The nanobody covered a surface of helices and loops on a DUF6869 domain-containing protein from Xanthomonadaceae. The helices offered hydrophobic patches interspersed with charged and polar groups, while the loops presented tryptophan rings and accessible backbone.

Target sequence: MAIEERGIGEIAAAWIALHRLAEASPEREALFWAFCSAHELVLEDPEKAWEMIEEIRRLDGSDLILSNLAAGPLEDLLVAHGERFVDRIEATCRRDQQFRKVLGATWRNGMADALWAHIRAVAAPSW

Starting nanobody: QVQLQESGGGLVQAGGSLRLSCAASGNGIHTLNLGWYRQAPGKEREFVAAINHFMGQRYADSVKGRFTISRDNAKNTVYLQMNSLKPEDTAVYYCASKWDGYWGQGTQVTVSS

Folding the sequences together gives this model.
Amino acid sequence: MAIEERGIGEIAAAWIALHRLAEASPEREALFWAFCSAHELVLEDPEKAWEMIEEIRRLDGSDLILSNLAAGPLEDLLVAHGERFVDRIEATCRRDQQFRKVLGATWRNGMADALWAHIRAVAAPSW
Amino acid sequence: QVQLQESGGGLVQAGGSLRLSCAASGNGIHTLNLGWYRQAPGKEREFVAAINHFMGQRYADSVKGRFTISRDNAKNTVYLQMNSLKPEDTAVYYCASKWDGYWGQGTQVTVSS
Repeated sequence: MAIEERGIGEIAAAWIALHRLAEASPEREALFWAFCSAHELVLEDPEKAWEMIEEIRRLDGSDLILSNLAAGPLEDLLVAHGERFVDRIEATCRRDQQFRKVLGATWRNGMADALWAHIRAVAAPSW
Repeated sequence: QVQLQESGGGLVQAGGSLRLSCAASGNGIHTLNLGWYRQAPGKEREFVAAINHFMGQRYADSVKGRFTISRDNAKNTVYLQMNSLKPEDTAVYYCASKWDGYWGQGTQVTVSS
């Protein structure tokens, strides 16, 4: 099935299921498309990627899923398109403690100094 | 509680190689979403490399092409292969888990000449 033909809900659910499976299983291999789809959304359709990130954390608030969300799609979105989301991130952090924690667990990676400083200012305390 | 143990530091000549390891253990390990920072005397701690579950490797510009981060999920261990070492790479190297807020104790890397 082509990546463009799958909905955000399907991608989010599959991404969660992928991250809950043990290594080296046929079921995990069958779900690997969700990793690829999430990555492509982050690069090519940042508004849909934001919707996917919101859906993932709505569907599964566990430490397992949220830590991977932070170190994966959210961090990558910030690296590729973070300036576009600064105001939305700040507004979301004011209303959502879960999001503040997830944001606080992103690595700086290749983020510009100004963006990183802004994220550090609004996220939950981290180092 | 998660514990992080770094190893593999030491003294090496410029141009040489070292491989650092970070073994994660304890309750609450959710993935090997780990990274490396370093701190040289008199300098601020700086990002070196990080690896996540699927999205691959991230590197600071100063180490791209010379350092490779990898992981072994069966051992809950992340590795930093450091090639073409320069005296400027001399620092204490720290493994860290951002989600859990833990640092390792650090391992010294000293590059001579």

Residues were numbered sequentially along each chain, not by an antibody scheme. All structures and outcomes here were computed, with effects judged at the predicted interface and none measured. Each mutant was made from, and compared with, the best design so far, called the incumbent.

## Mutant 1: Arg58Asn

Arg58Asn, in the binder's CDR2, was predicted to be strongly deleterious. Arginine had formed salt bridges with target Glu75 and Asp76 and rested against Asn109. The mutant could not be placed reliably on the target. Asparagine is neutral, shorter and has little nonpolar surface, so lost charge, lost packing or both could have been responsible.

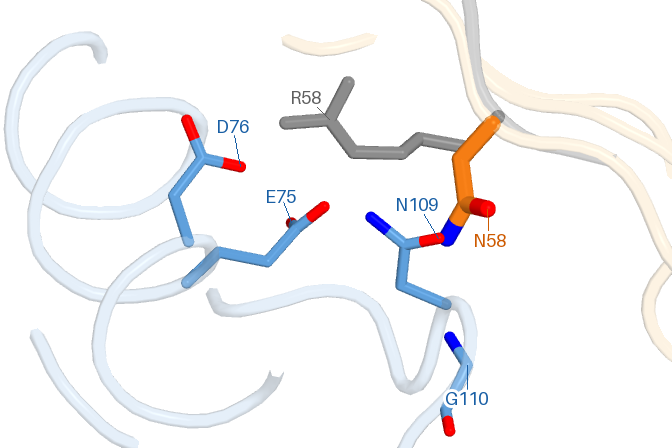
Arg58Asn overlaid on the incumbent's pose, with the old side chain gray, the new one orange, and target Glu75, Asp76 and Asn109 blue. Throughout, dashed lines are the polar contacts of just the one model drawn; the description keeps to bonds found in a majority of the models.

## Mutant 2: Gly101Leu

The CDR3 mutation Gly101Leu was computed to be highly unfavorable. Glycine had only grazed target Trp127, and leucine gave no dependable model of the complex. Glycine needs little room and permits unusual backbone angles, so a branched side chain may have crowded the site or bent the loop.

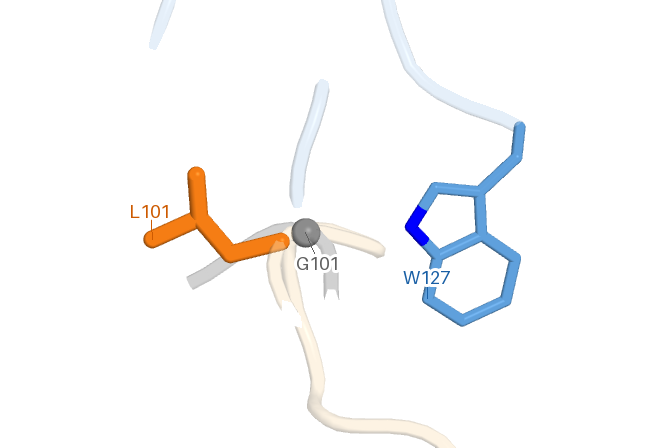
Gly101Leu overlaid on the incumbent's pose, beside target Trp127.

## Mutant 3: Arg58Tyr

With Arg58Tyr, the nanobody was predicted to bind far more weakly. Tyrosine supplied bulk but no charge for target Glu75 and Asp76, and the binding geometry became uncertain. Its rigid ring may have fitted poorly beside target Asn109, where the flexible arginine had lain.

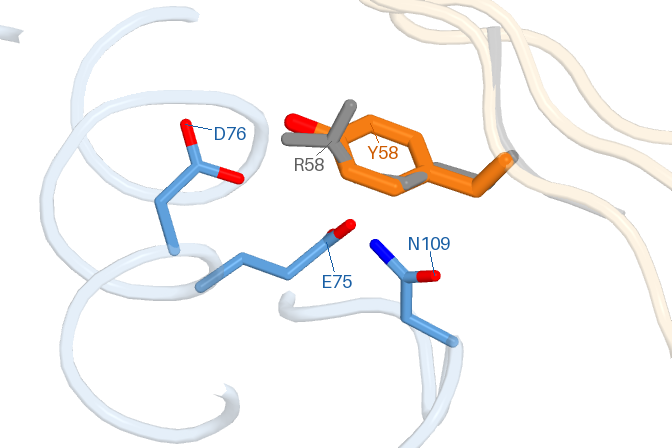
Arg58Tyr overlaid on the incumbent's pose, near target Glu75, Asp76 and Asn109.

## Mutant 4: Lys98Leu

Lys98Leu, in CDR3, was predicted to be severely damaging. Lysine had lain against target Ala105, Thr106, Trp107 and Trp127, and hydrogen-bonded to the backbone of Thr106 and Trp127. No credible complex emerged with leucine. It retained hydrocarbon but lacked lysine's reach and terminal amino group, suggesting that nonpolar packing alone was insufficient here.

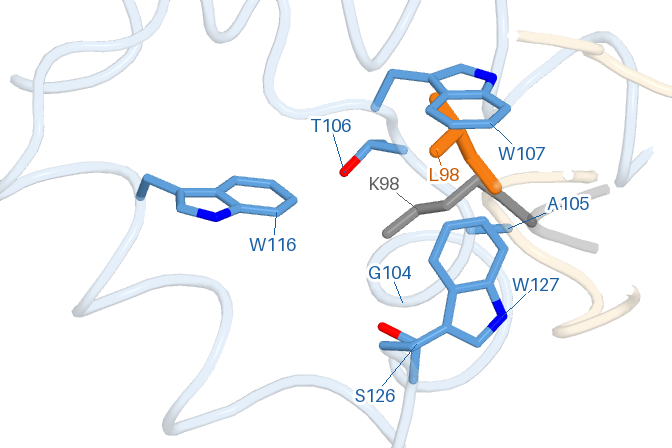
Lys98Leu overlaid on the incumbent's pose, among target Ala105, Thr106, Trp107 and Trp127.

## Mutant 5: Ala50Thr + Met55Arg

The CDR2 pair Ala50Thr + Met55Arg was computed to be very unfavorable. Ala50 had sat against target Trp107, whereas Met55 had no persistent partner. The mutant's placement was unresolved. Threonine might have crowded the tryptophan, or arginine disturbed the loop, but their effects could not be separated.

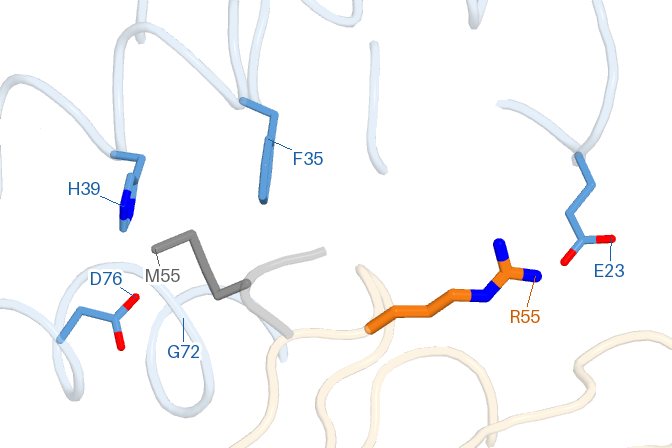
Met55Arg overlaid on the incumbent's pose, near target Phe35, His39 and Asp76.

## Mutant 6: His30Ala + Lys98Leu

His30Ala + Lys98Leu was predicted to be highly deleterious and yielded no trustworthy complex. His30, in CDR1, had made no lasting target contact, while Lys98 had bonded to the target's loop backbone. Lys98Leu had already been damaging alone, so the result showed only that His30Ala did not rescue it.

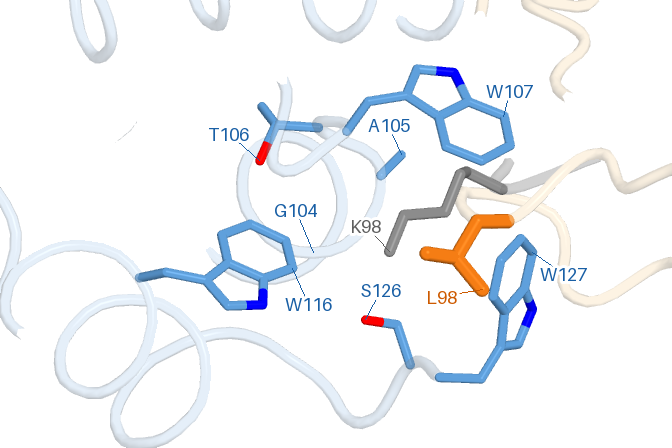
Lys98Leu from the double mutant, overlaid on the incumbent's pose near target Thr106, Trp107 and Trp127.

## Mutant 7: Met55Gly

Met55Gly was predicted to bind much more weakly, with no well-defined position on the target. Methionine had lacked a consistent contact, so the contacts did not explain this loss. It may have supported the shape of CDR2, which glycine could have loosened.

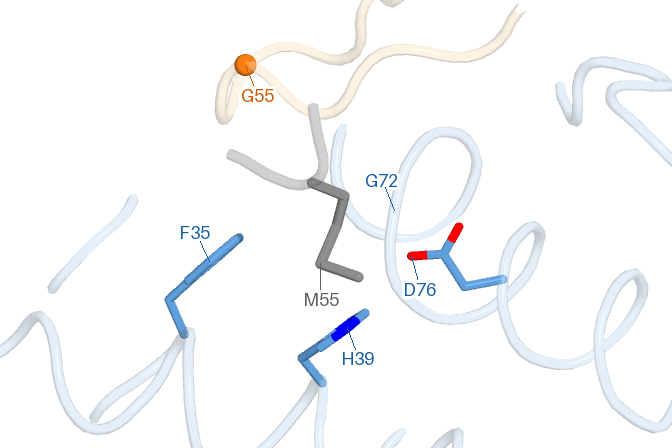
Met55Gly overlaid on the incumbent's pose, near target Phe35, His39, Gly72 and Asp76.

## Mutant 8: Lys98Arg

For Lys98Arg, the computed effect was strongly unfavorable. Positive charge was preserved, yet no reliable arrangement replaced lysine's contacts with target Thr106, Trp107 and Trp127. Arginine ends in a broad, flat group with different hydrogen-bond geometry. The site therefore seemed to select for shape as well as polarity.

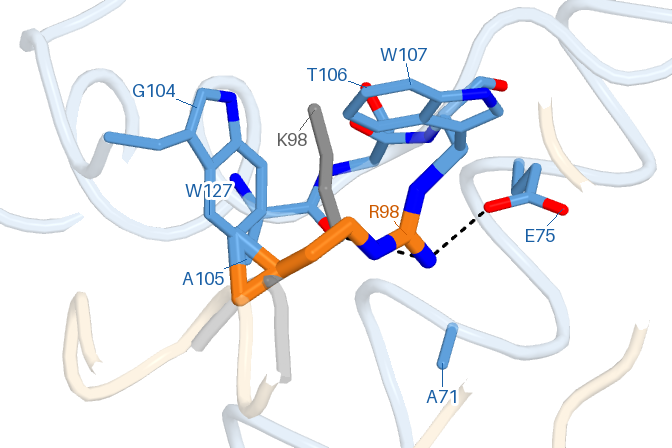
Lys98Arg among target Ala105, Thr106, Trp107 and Trp127.

## Mutant 9: His53Asn + Met55Leu

Together, His53Asn + Met55Leu in CDR2 were predicted to be very damaging. His53 had hydrogen-bonded to target Arg28, while Met55 had no regular partner. Although asparagine can also accept hydrogen bonds and leucine is also nonpolar, the complex was no longer modelled with confidence. Neither mutation could be singled out.

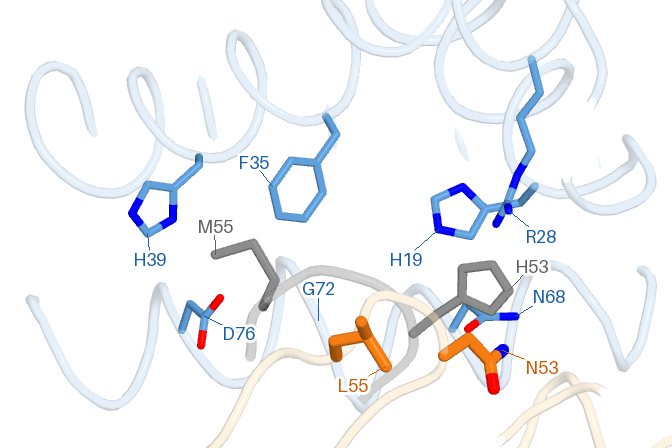
His53Asn + Met55Leu overlaid on the incumbent's pose, near target His19, Arg28, Phe35 and His39.

## Mutant 10: His53Thr

His53Thr alone was predicted to be strongly deleterious, leaving the nanobody without a settled placement. Threonine's short, branched side chain was unlikely to reach target Arg28 as histidine had. The ring's shape may have mattered more than that hydrogen bond, perhaps by positioning the adjacent binder Phe54.

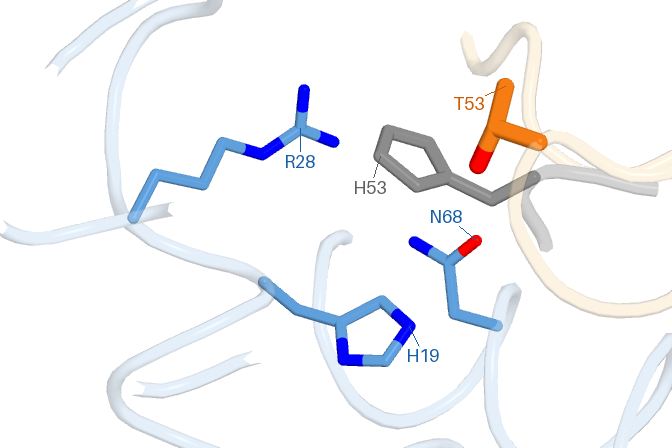
His53Thr overlaid on the incumbent's pose, near target His19, Arg28 and Asn68.

## Mutant 11: Leu34Ser

In CDR1, Leu34Ser was computed to be very unfavorable, and its binding mode was indeterminate. Leucine had only brushed target Trp107, too little to account for the result. This position usually points into the nanobody core, where a small polar residue could have undermined the loops.

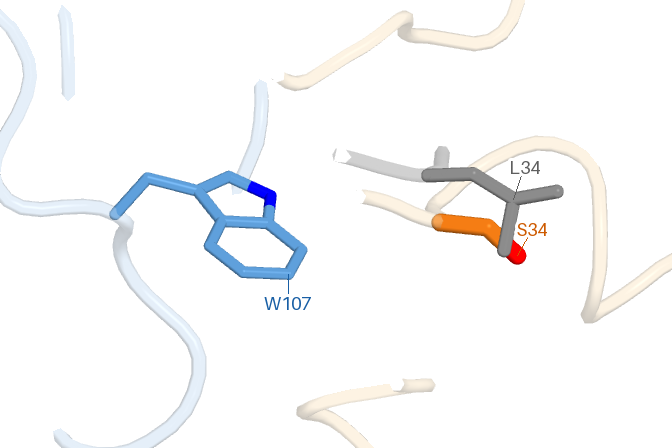
Leu34Ser near target Trp107.

## Mutant 12: Leu34Asn + Arg58Gly

Leu34Asn + Arg58Gly was predicted to bind far more weakly, and no convincing complex formed in the model. Glycine removed the side chain that had engaged target Glu75, Asp76 and Asn109, while asparagine put a polar group at a probable core position. Either could have sufficed.

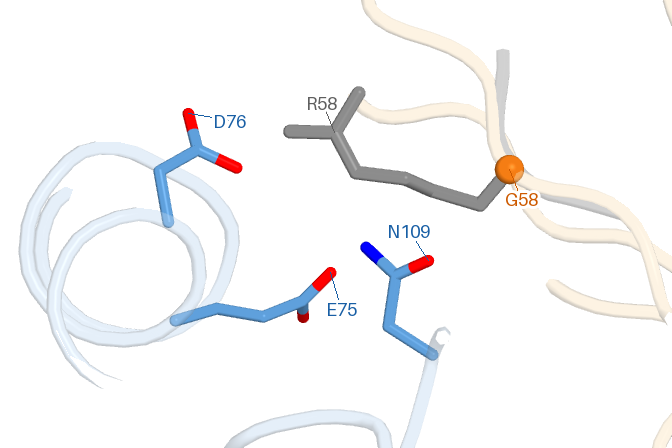
Arg58Gly overlaid on the incumbent's pose, near target Glu75, Asp76 and Asn109.

## Mutant 13: Lys98Gly

Lys98Gly was predicted to be severely deleterious, with no reliable docking geometry. Glycine could supply neither lysine's packing against target Trp107 and Trp127 nor its side-chain hydrogen bonds. Alongside leucine and arginine, this suggested a need for a long, slender chain with a compact charged tip.

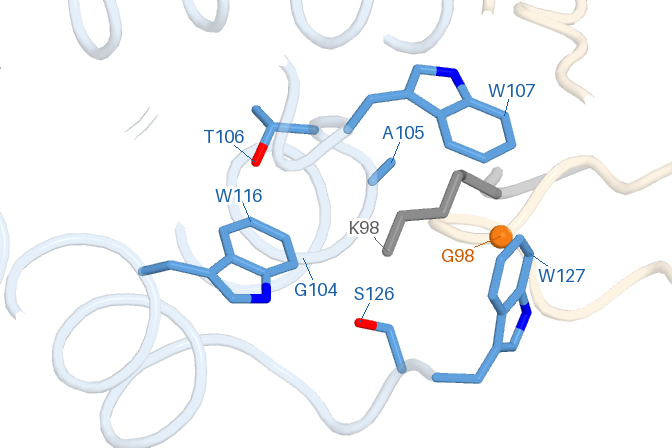
Lys98Gly overlaid on the incumbent's pose, among target Ala105, Thr106, Trp107 and Trp127.

## Mutant 14: Asn33Asp

The CDR1 mutation Asn33Asp was predicted to be highly damaging. Asparagine had hydrogen-bonded to target Asn68 and touched Ala71, whereas the mutant's contacts could not be established. Aspartate is nearly the same size but loses a hydrogen-bond donor and gains a negative charge, plausibly costly on a partly buried, acidic surface. The starting design remained the incumbent.

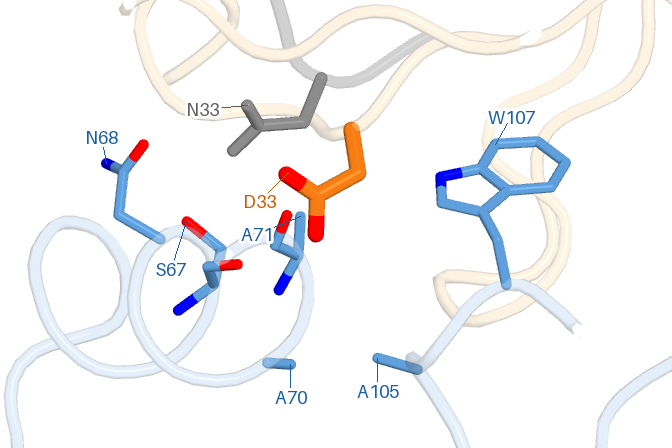
Asn33Asp overlaid on the incumbent's pose, near target Ser67, Asn68, Ala71 and Trp107.

## Mutant 15: Ile29His + Asn52Lys

Ile29His + Asn52Lys was predicted to be beneficial, and both mutations passed into the new incumbent. In CDR1, His29 lay against target Leu64, whereas isoleucine had held no stable contact. In CDR2, Lys52 kept asparagine's packing and backbone hydrogen bond with target Ala71 and added a salt bridge to Glu75, a natural partner for its long, positive side chain.

Binder His53 lost its hydrogen bond to target Arg28, so that bond was evidently dispensable in this setting. The new contacts probably outweighed it, although neither mutation was tested alone.

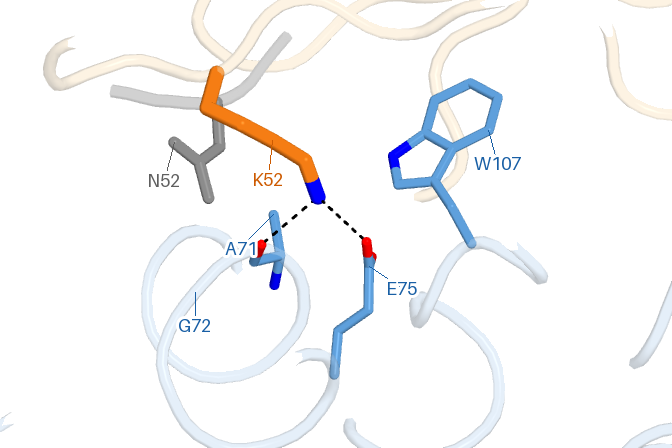
Asn52Lys beside target Ala71, Gly72, Glu75 and Trp107.

## Mutant 16: Arg58Leu

Arg58Leu was predicted to bind far more tightly than the incumbent and replaced it. By this point, arginine paired with target Asp76 but no longer Glu75. Leucine gave up that salt bridge, kept the contact with target Asn109 and added packing against Trp107. Binder Lys52 also came to lie against Trp107, binder Tyr37 exchanged packing on that residue for a hydrogen bond, and binder Phe47 lost contact with target Asn109.

A medium-sized aliphatic side chain apparently suited the tryptophan in a way that asparagine, tyrosine and glycine had not. Those were tried before Lys52 was present, however, and its pairing with Glu75 may have made arginine's charge expendable.

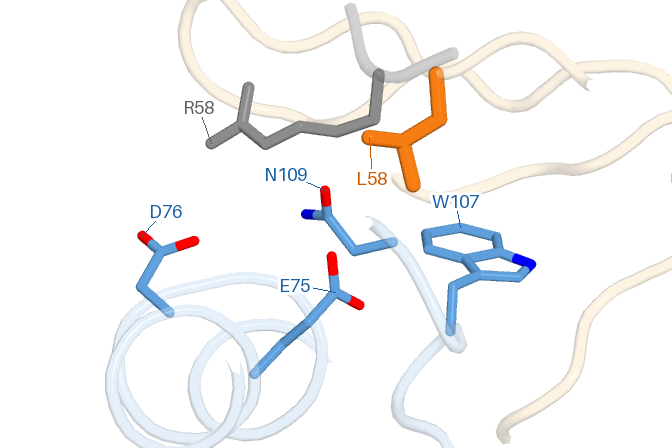
Arg58Leu among target Glu75, Asp76, Trp107 and Asn109.

## What the target asked of a binder

The best design overall carried Ile29His + Asn52Lys + Arg58Leu. It was predicted to bind far more tightly than the starting nanobody, through a confidently modelled interface.

Final nanobody: QVQLQESGGGLVQAGGSLRLSCAASGNGHHTLNLGWYRQAPGKEREFVAAIKHFMGQLYADSVKGRFTISRDNAKNTVYLQMNSLKPEDTAVYYCASKWDGYWGQGTQVTVSS

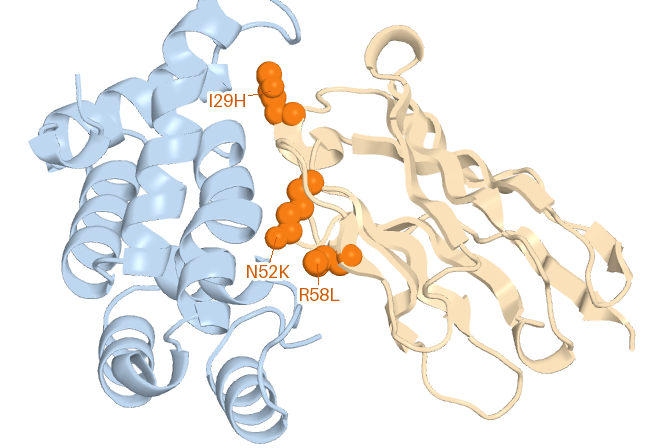
The final complex, with the target pale blue, the binder pale orange and the mutated side chains as orange spheres.

The predictions favored enclosing target Trp107 with binder Phe47, a small Ala50, the hydrocarbon stem of Lys52 and an aliphatic Leu58, with Tyr37 providing a hydrogen bond. They also favored precisely placed polar groups: binder Lys98 for the backbone of target Thr106 and Trp127, a neutral Asn33 for target Asn68, and Lys52 for target Ala71 and Glu75.

Large aromatic side chains covered the helices. Binder Phe54 lay against target Leu18, His19, Arg28, Phe32 and Phe35, while binder Trp99 spanned target Asp63, Leu66, Ser67, Lys101, Val102 and Ala105. Neither was mutated, so their importance was inferred from contacts alone. Binder His29 added packing on target Leu64, whereas binder Asp100 remained near target Asp63, a possible repulsion left untested.

The predictions argued against replacing binder Lys98, even with arginine, and against an acid at 33, a polar residue at 34, bulk at 101, or asparagine or tyrosine at 58. They favored keeping binder His53 and Met55, which finally rested against target Asn68 and Phe32, respectively. Even residues with little initial contact, such as binder Leu34, Met55 and Gly101, were predicted to be costly to change.